# Changing a minibinder against a phosphoribosyltransferase

The target is a phosphoribosyltransferase from Gammaproteobacteria.

Target sequence: MRSFTDRKEAGELLAQAINEHLSQMHQLAPENPNILVLALPRGGVPVAAPVAQKLGAELDLMIVRKLGLPWHPELAMGAITTGDIRILNDDVISMNGVTDNEIEQVEQREKLELARRESAYRQDRPLPSIQDRTIILVDDGIATGATMLAAIEGVRRQHPKEILVGTPVAPAVVVEDLKRKVDAVICLSTPIDFYAIGRWYNDFSQTTDEEVHQLLGEAWHT

Starting binder: MKLSSEKFELEIKENGDLIFTFARDATIEDAFKAGFIAENYYEKHGIPNFPFRKEGNKWIFSPL

The two are predicted to dock like this:
Amino acid sequence: MRSFTDRKEAGELLAQAINEHLSQMHQLAPENPNILVLALPRGGVPVAAPVAQKLGAELDLMIVRKLGLPWHPELAMGAITTGDIRILNDDVISMNGVTDNEIEQVEQREKLELARRESAYRQDRPLPSIQDRTIILVDDGIATGATMLAAIEGVRRQHPKEILVGTPVAPAVVVEDLKRKVDAVICLSTPIDFYAIGRWYNDFSQTTDEEVHQLLGEAWHT
Amino acid sequence: MKLSSEKFELEIKENGDLIFTFARDATIEDAFKAGFIAENYYEKHGIPNFPFRKEGNKWIFSPL
Repeated sequence: MRSFTDRKEAGELLAQAINEHLSQMHQLAPENPNILVLALPRGGVPVAAPVAQKLGAELDLMIVRKLGLPWHPELAMGAITTGDIRILNDDVISMNGVTDNEIEQVEQREKLELARRESAYRQDRPLPSIQDRTIILVDDGIATGATMLAAIEGVRRQHPKEILVGTPVAPAVVVEDLKRKVDAVICLSTPIDFYAIGRWYNDFSQTTDEEVHQLLGEAWHT
Repeated sequence: MKLSSEKFELEIKENGDLIFTFARDATIEDAFKAGFIAENYYEKHGIPNFPFRKEGNKWIFSPL
């Protein structure tokens, strides 16, 4: 059983594995402006930062917000992502009698919250260009794969050259399922007794907004 | 409490467990939809780290 000390250590190990993968594909130079590393905040940021640094690649965020049913906001019917992308689970919507007007109202509220989160981290920095780039989506772990799949769909609609997924830990079945959706999945550990992401970290305390600001600031001012 | 999709039904237990029961012809896409619902549910309840397991045609999520 492998347990990471914290997200920083996991990210450093992930960076080595992604670097090796891309080197074998002859896709690396010392600086790689065609590669964009997108972290799923907050926990994905301390994992993604070493990845971007090792690759000499741009680091940015991919925010996913779920759209909850009007009557039960805790039960999702879709998502919105960075880049103004909306994804709907049409069968959930139709089977539960959700109207187009109700969807629009939920979407508008979540768009406001997405904008607040982006402004809090991004300030005045423009959104990164995704088109024709190699996109590496990174999170601190993948449990069901659902949030990562939403991020993948959000990125795909922006016409990247290719999409890779990197994570320190996930169930093997979820990794295999994601491999059908993207060009590669780099995962350091696929434990049989997965249970939950935090089991595989000695320190899995919540990543703070201050830590996110520091890591993005370092990446953006280098 | 229950929520239905074409390929699964969700039951939310009083203890916070989520039980998704999948139709025989459910696909990986249906499993992702179920995971999406579960992740949002626990996020809204302030439970960032939740176990899940698969038992036959069911996915069972439990709060820690």

All structures and binding outcomes here are computed predictions rather than measurements.

## N49D

Predicted binding is improved over the starting design. In a binder loop, N49 hydrogen-bonds to the backbone of target I197 and G198. Aspartate keeps those bonds and also packs against target A196 and I197. Elsewhere, binder F50 gains contact with target A143, while binder W59 leaves target T144. A carboxylate is a good acceptor for backbone NH groups, which may explain the gain. This mutant becomes the running best.

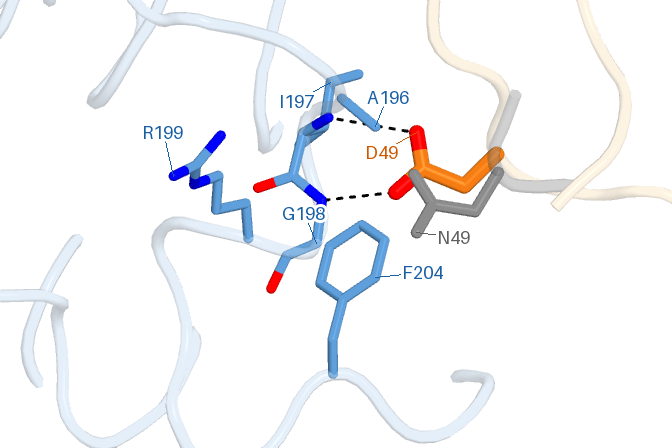
N49D beside target A196, I197 and G198, with the old side chain in gray, the new one in orange and target residues in blue. In every panel, a dashed line is a polar contact in that particular model; the description keeps to bonds found in a majority of the models.

## Y41D

This change greatly reduces predicted binding, and the mutant has no reliable bound pose. Y41, in the binder's helix, lies against target E74 and shares a backbone hydrogen bond with it. Aspartate removes the ring and would put a negative charge beside that glutamate, so lost packing and repulsion are both plausible causes. Y41 stays.

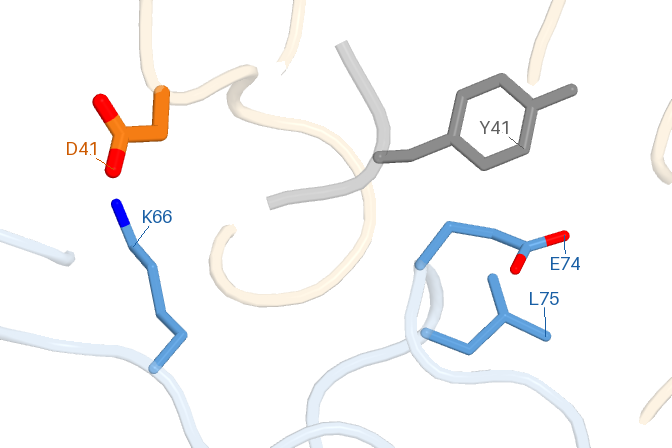
Y41D laid onto the earlier design's pose, with target K66, E74 and L75.

## L64Y

Predicted binding is essentially unchanged. The binder's last residue, L64, rests on target Y195, whereas tyrosine finds no lasting contact. Binder W59 regains target T144, and binder D49 stops packing on target A196 and I197. The terminal contact appears dispensable, and the change is not kept.

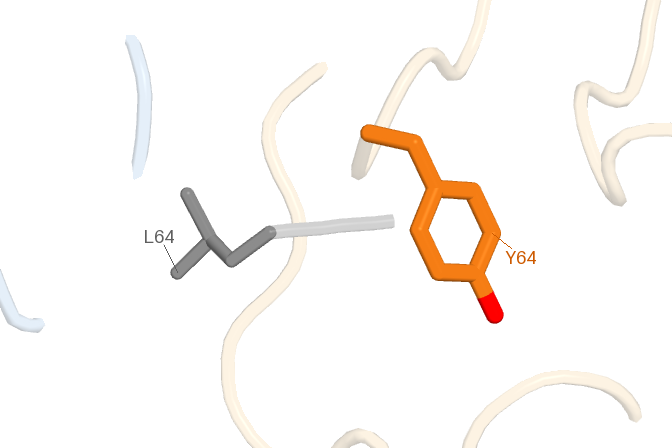
L64Y, with the old binder laid onto the new pose and no target residue near enough to draw.

## S5I

With isoleucine in this binder loop, predicted binding is unchanged. S5 hydrogen-bonds to target D91; isoleucine has no hydroxyl and packs on target V92 instead. Binder S4 loses its backbone bond to target N96, and binder F50 loses target A143. The new nonpolar contact may just offset these losses. The running best keeps serine.

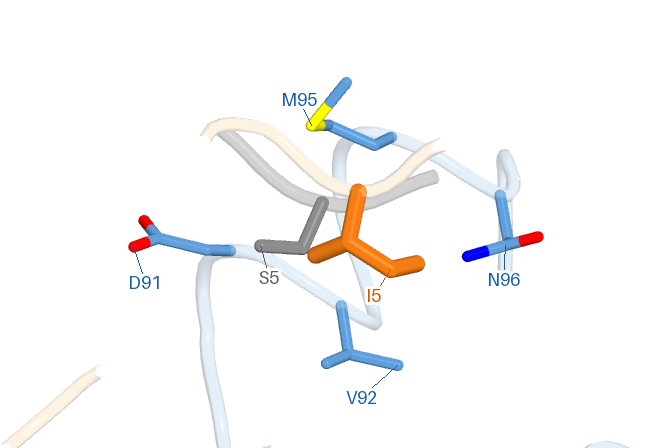
S5I near target D91, V92, M95 and N96.

## D49Q

Glutamine reduces predicted binding. It still hydrogen-bonds to the backbone of target G198, but gives up the aspartate's bond to target I197 and its packing on A196 and I197. Binder F50 also loses target A143. Glutamine is neutral and longer than either asparagine or aspartate, so this stretch of backbone seems to favor a short acceptor, preferably a charged one. D49 is retained.

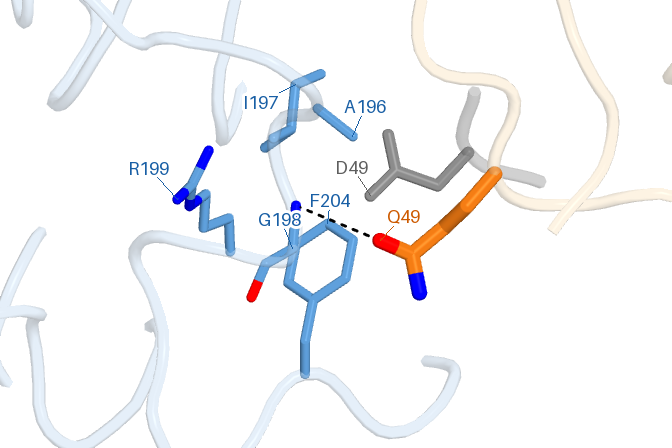
D49Q beside target A196, I197 and G198.

## P51A

Predicted binding is improved. Proline and alanine both pack on target Y195 from this binder strand. The contacts do not explain the gain, since the other differences are losses: binder F32 leaves target D177, and binder D49 loses its packing on target A196 and its bond to I197. Proline restricts the backbone and fits poorly in most strands, so alanine may let this one settle more comfortably. P51A joins N49D in the running best.

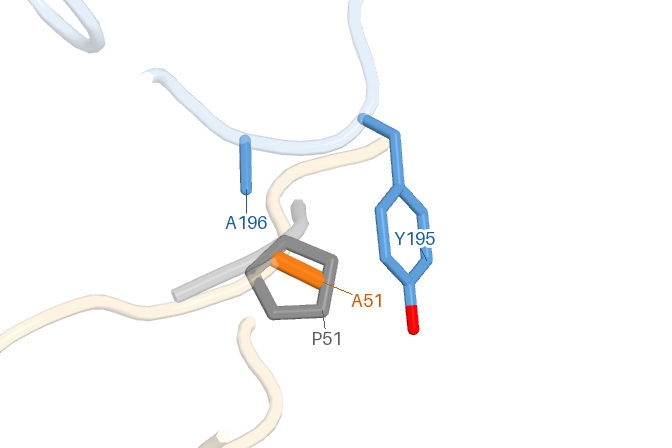
P51A next to target Y195 and A196.

## P48Y

Replacing this proline leaves predicted binding unchanged. P48 sits in a binder loop and touches target Q206, and tyrosine does the same. The larger ring finds no additional partner, which probably explains why it adds nothing. The change is set aside.

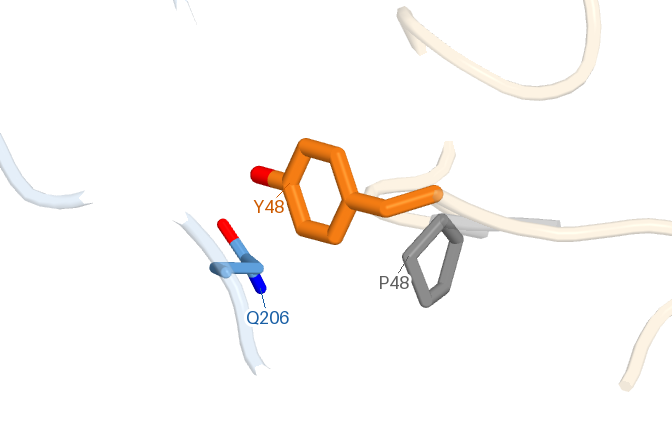
P48Y next to target Q206.

## F52M

Methionine improves predicted binding. In the running best, F52 makes a backbone hydrogen bond from its strand to target Y195, but its ring no longer packs steadily on the target as it did in the starting design. M52 keeps the bond and packs on target A143 and F194, while binder E39 gains packing on target T144. A flexible nonpolar chain may fit this patch more readily than a rigid ring. The change is carried forward with N49D/P51A.

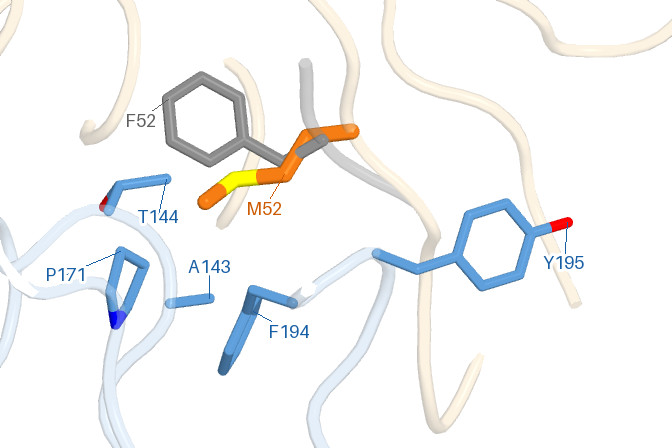
F52M among target A143, T144, F194 and Y195.

## G35L

Here predicted binding is sharply reduced, and the binder can no longer be placed on the target with confidence. G35, in the binder's helix, only grazes target T144 and A146. Such light contact need not mean spare room: glycine probably lets the helix approach closely, where leucine would collide with the target. Glycine remains.

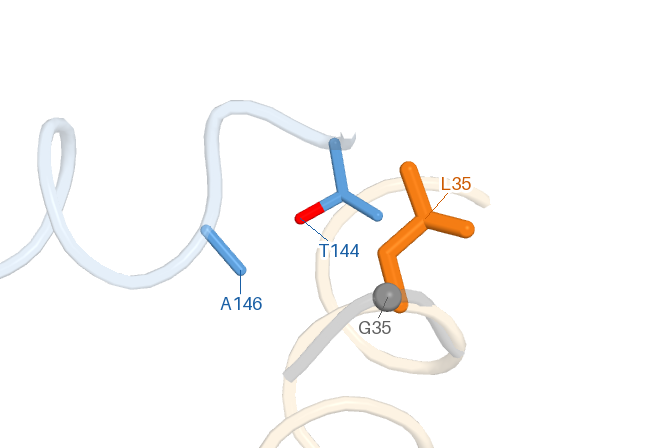
G35L facing target T144 and A146.

## A51Y

Predicted binding is reduced by this change. Tyrosine packs on target Y195, as alanine does, but binder L64 loses its own contact with Y195 and binder D49 loses one with target F204. The bulky ring may disturb its neighbors without adding a partner. Of the residues tried here, the small, unconstraining alanine fares best, and it stays.

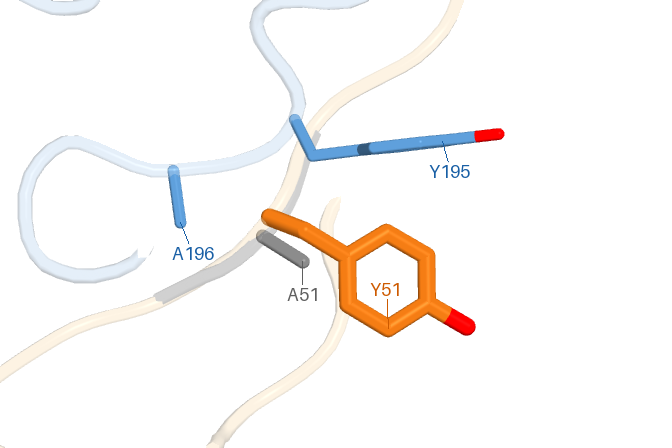
A51Y next to target Y195 and A196.

## F36L

With leucine at this helix position, predicted binding is improved. Binder F36 packs among target K66, A76, G78, A79 and A146, and leucine keeps all of these but A79. Neighboring binder I37 now reaches target A76, although binder K44 loses a salt bridge to target E110 and binder D49 leaves target F204. A smaller hydrophobic side chain may let the helix sit more snugly on this patch of mostly small residues. The running best becomes F36L/N49D/P51A/F52M.

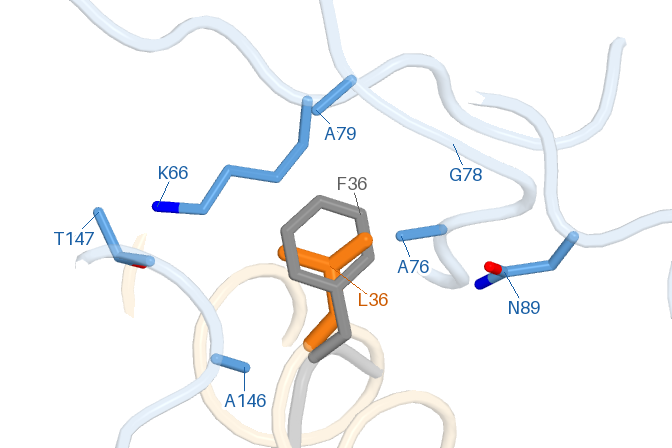
F36L among target K66, A76, G78, A79 and A146.

## K33R

Exchanging one positive side chain for another leaves predicted binding unchanged. From the binder's helix, K33 packs on target N89 and D91 and forms a salt bridge with D91. Arginine still packs on N89 and hydrogen-bonds to it, but loses D91. Binder M1 gains target E74 and L75, and binder S4 gains target M95. The exchange appears to balance out, and lysine is kept.

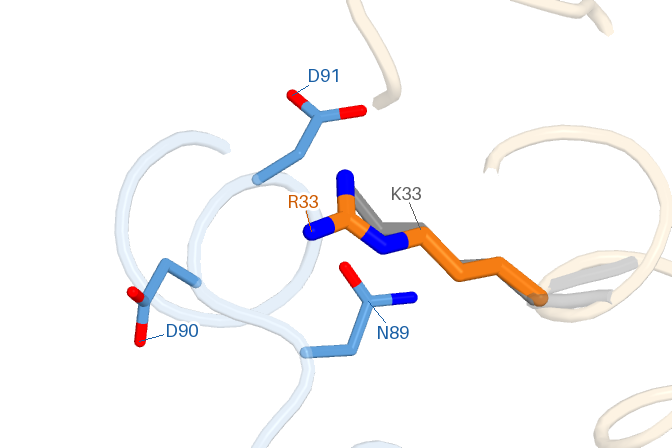
K33R near target N89, D90 and D91.

## Y41F

Predicted binding is unchanged without the tyrosine hydroxyl. Phenylalanine preserves both the packing on target E74 and the backbone hydrogen bond to it, and binder K44 recovers its salt bridge with target E110. Read alongside Y41D, this suggests that a neutral ring suits the position and the hydroxyl matters little. The change is not adopted.

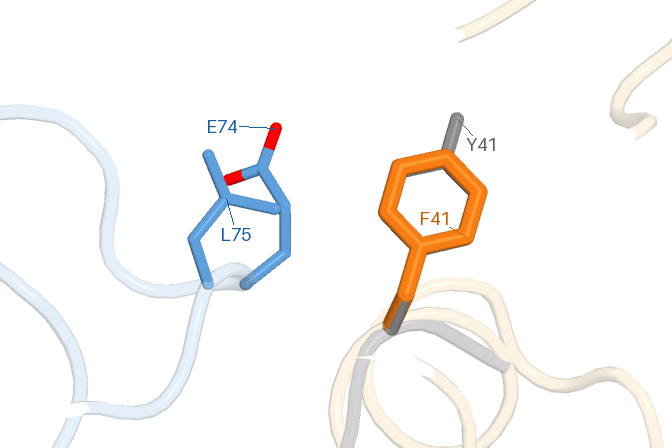
Y41F beside target E74 and L75.

## L10I

This swap between isomers also leaves predicted binding unchanged. L10, in a binder strand, only brushes target L75, and isoleucine makes no consistent target contact. Binder M1 picks up L75 instead. Position 10 seems peripheral to the interface, and leucine stays.

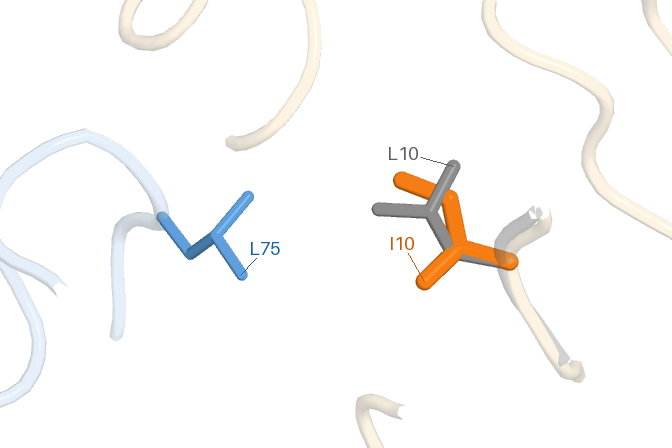
L10I near target L75.

## L3R

With arginine in the binder's first strand, predicted binding is about the same. L3 packs on target L75, while arginine lies against target M95, presumably through the nonpolar part of its chain. Binder K44 again bridges to target E110. This position appears to tolerate quite different chemistry, and the change is not kept.

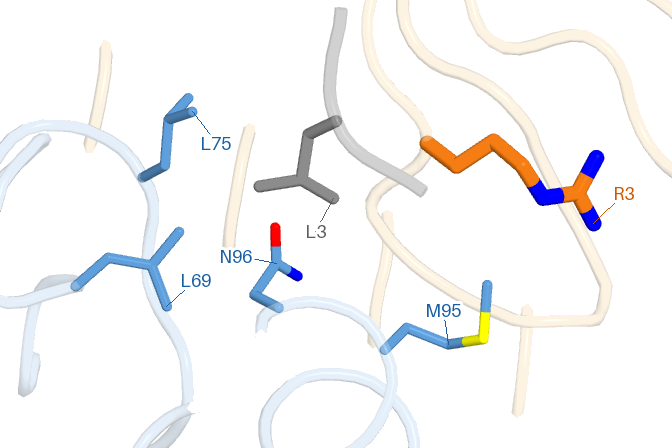
L3R near target L69, L75, M95 and N96.

## The final design

The best design overall is F36L/N49D/P51A/F52M. Its interface is modelled with confidence, and its predicted binding is greatly improved over the starting design.

Final binder: MKLSSEKFELEIKENGDLIFTFARDATIEDAFKAGLIAENYYEKHGIPDFAMRKEGNKWIFSPL

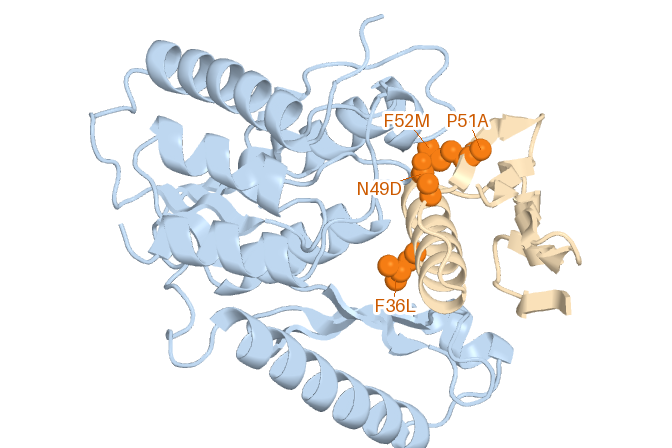
The whole final complex, with the target in pale blue, the binder in pale orange and the side chains that differ from the start as orange spheres.

## What this target wants from a binder

The predictions favor a helix that lies close against the target. On the binder, that means glycine at 35, facing target T144 and A146; leucine over phenylalanine at 36, near target A76 and G78; and an aromatic ring at 41, against target E74. Other helix contacts persist from start to finish but were not tested by changes: binder F32 on target G145 and L149, binder E39 hydrogen-bonded to target T144 and T147, binder N40 to the backbone of target P73 and E74, and salt bridges from binder E29 and E43 to target K181 and K66, respectively.

Along target F194 to G198, the predictions favor a short, negative acceptor at binder position 49, a small residue such as alanine at 51, and a flexible hydrophobic side chain at 52, whose backbone pairs with target Y195. The changes tried at binder positions 3, 5, 10, 33, 48 and 64 make little predicted difference.

The predictions most strongly disfavor bulk at binder position 35 and an aspartate at 41, beside target E74. Glutamine at binder position 49 and tyrosine or proline at 51 are also better avoided.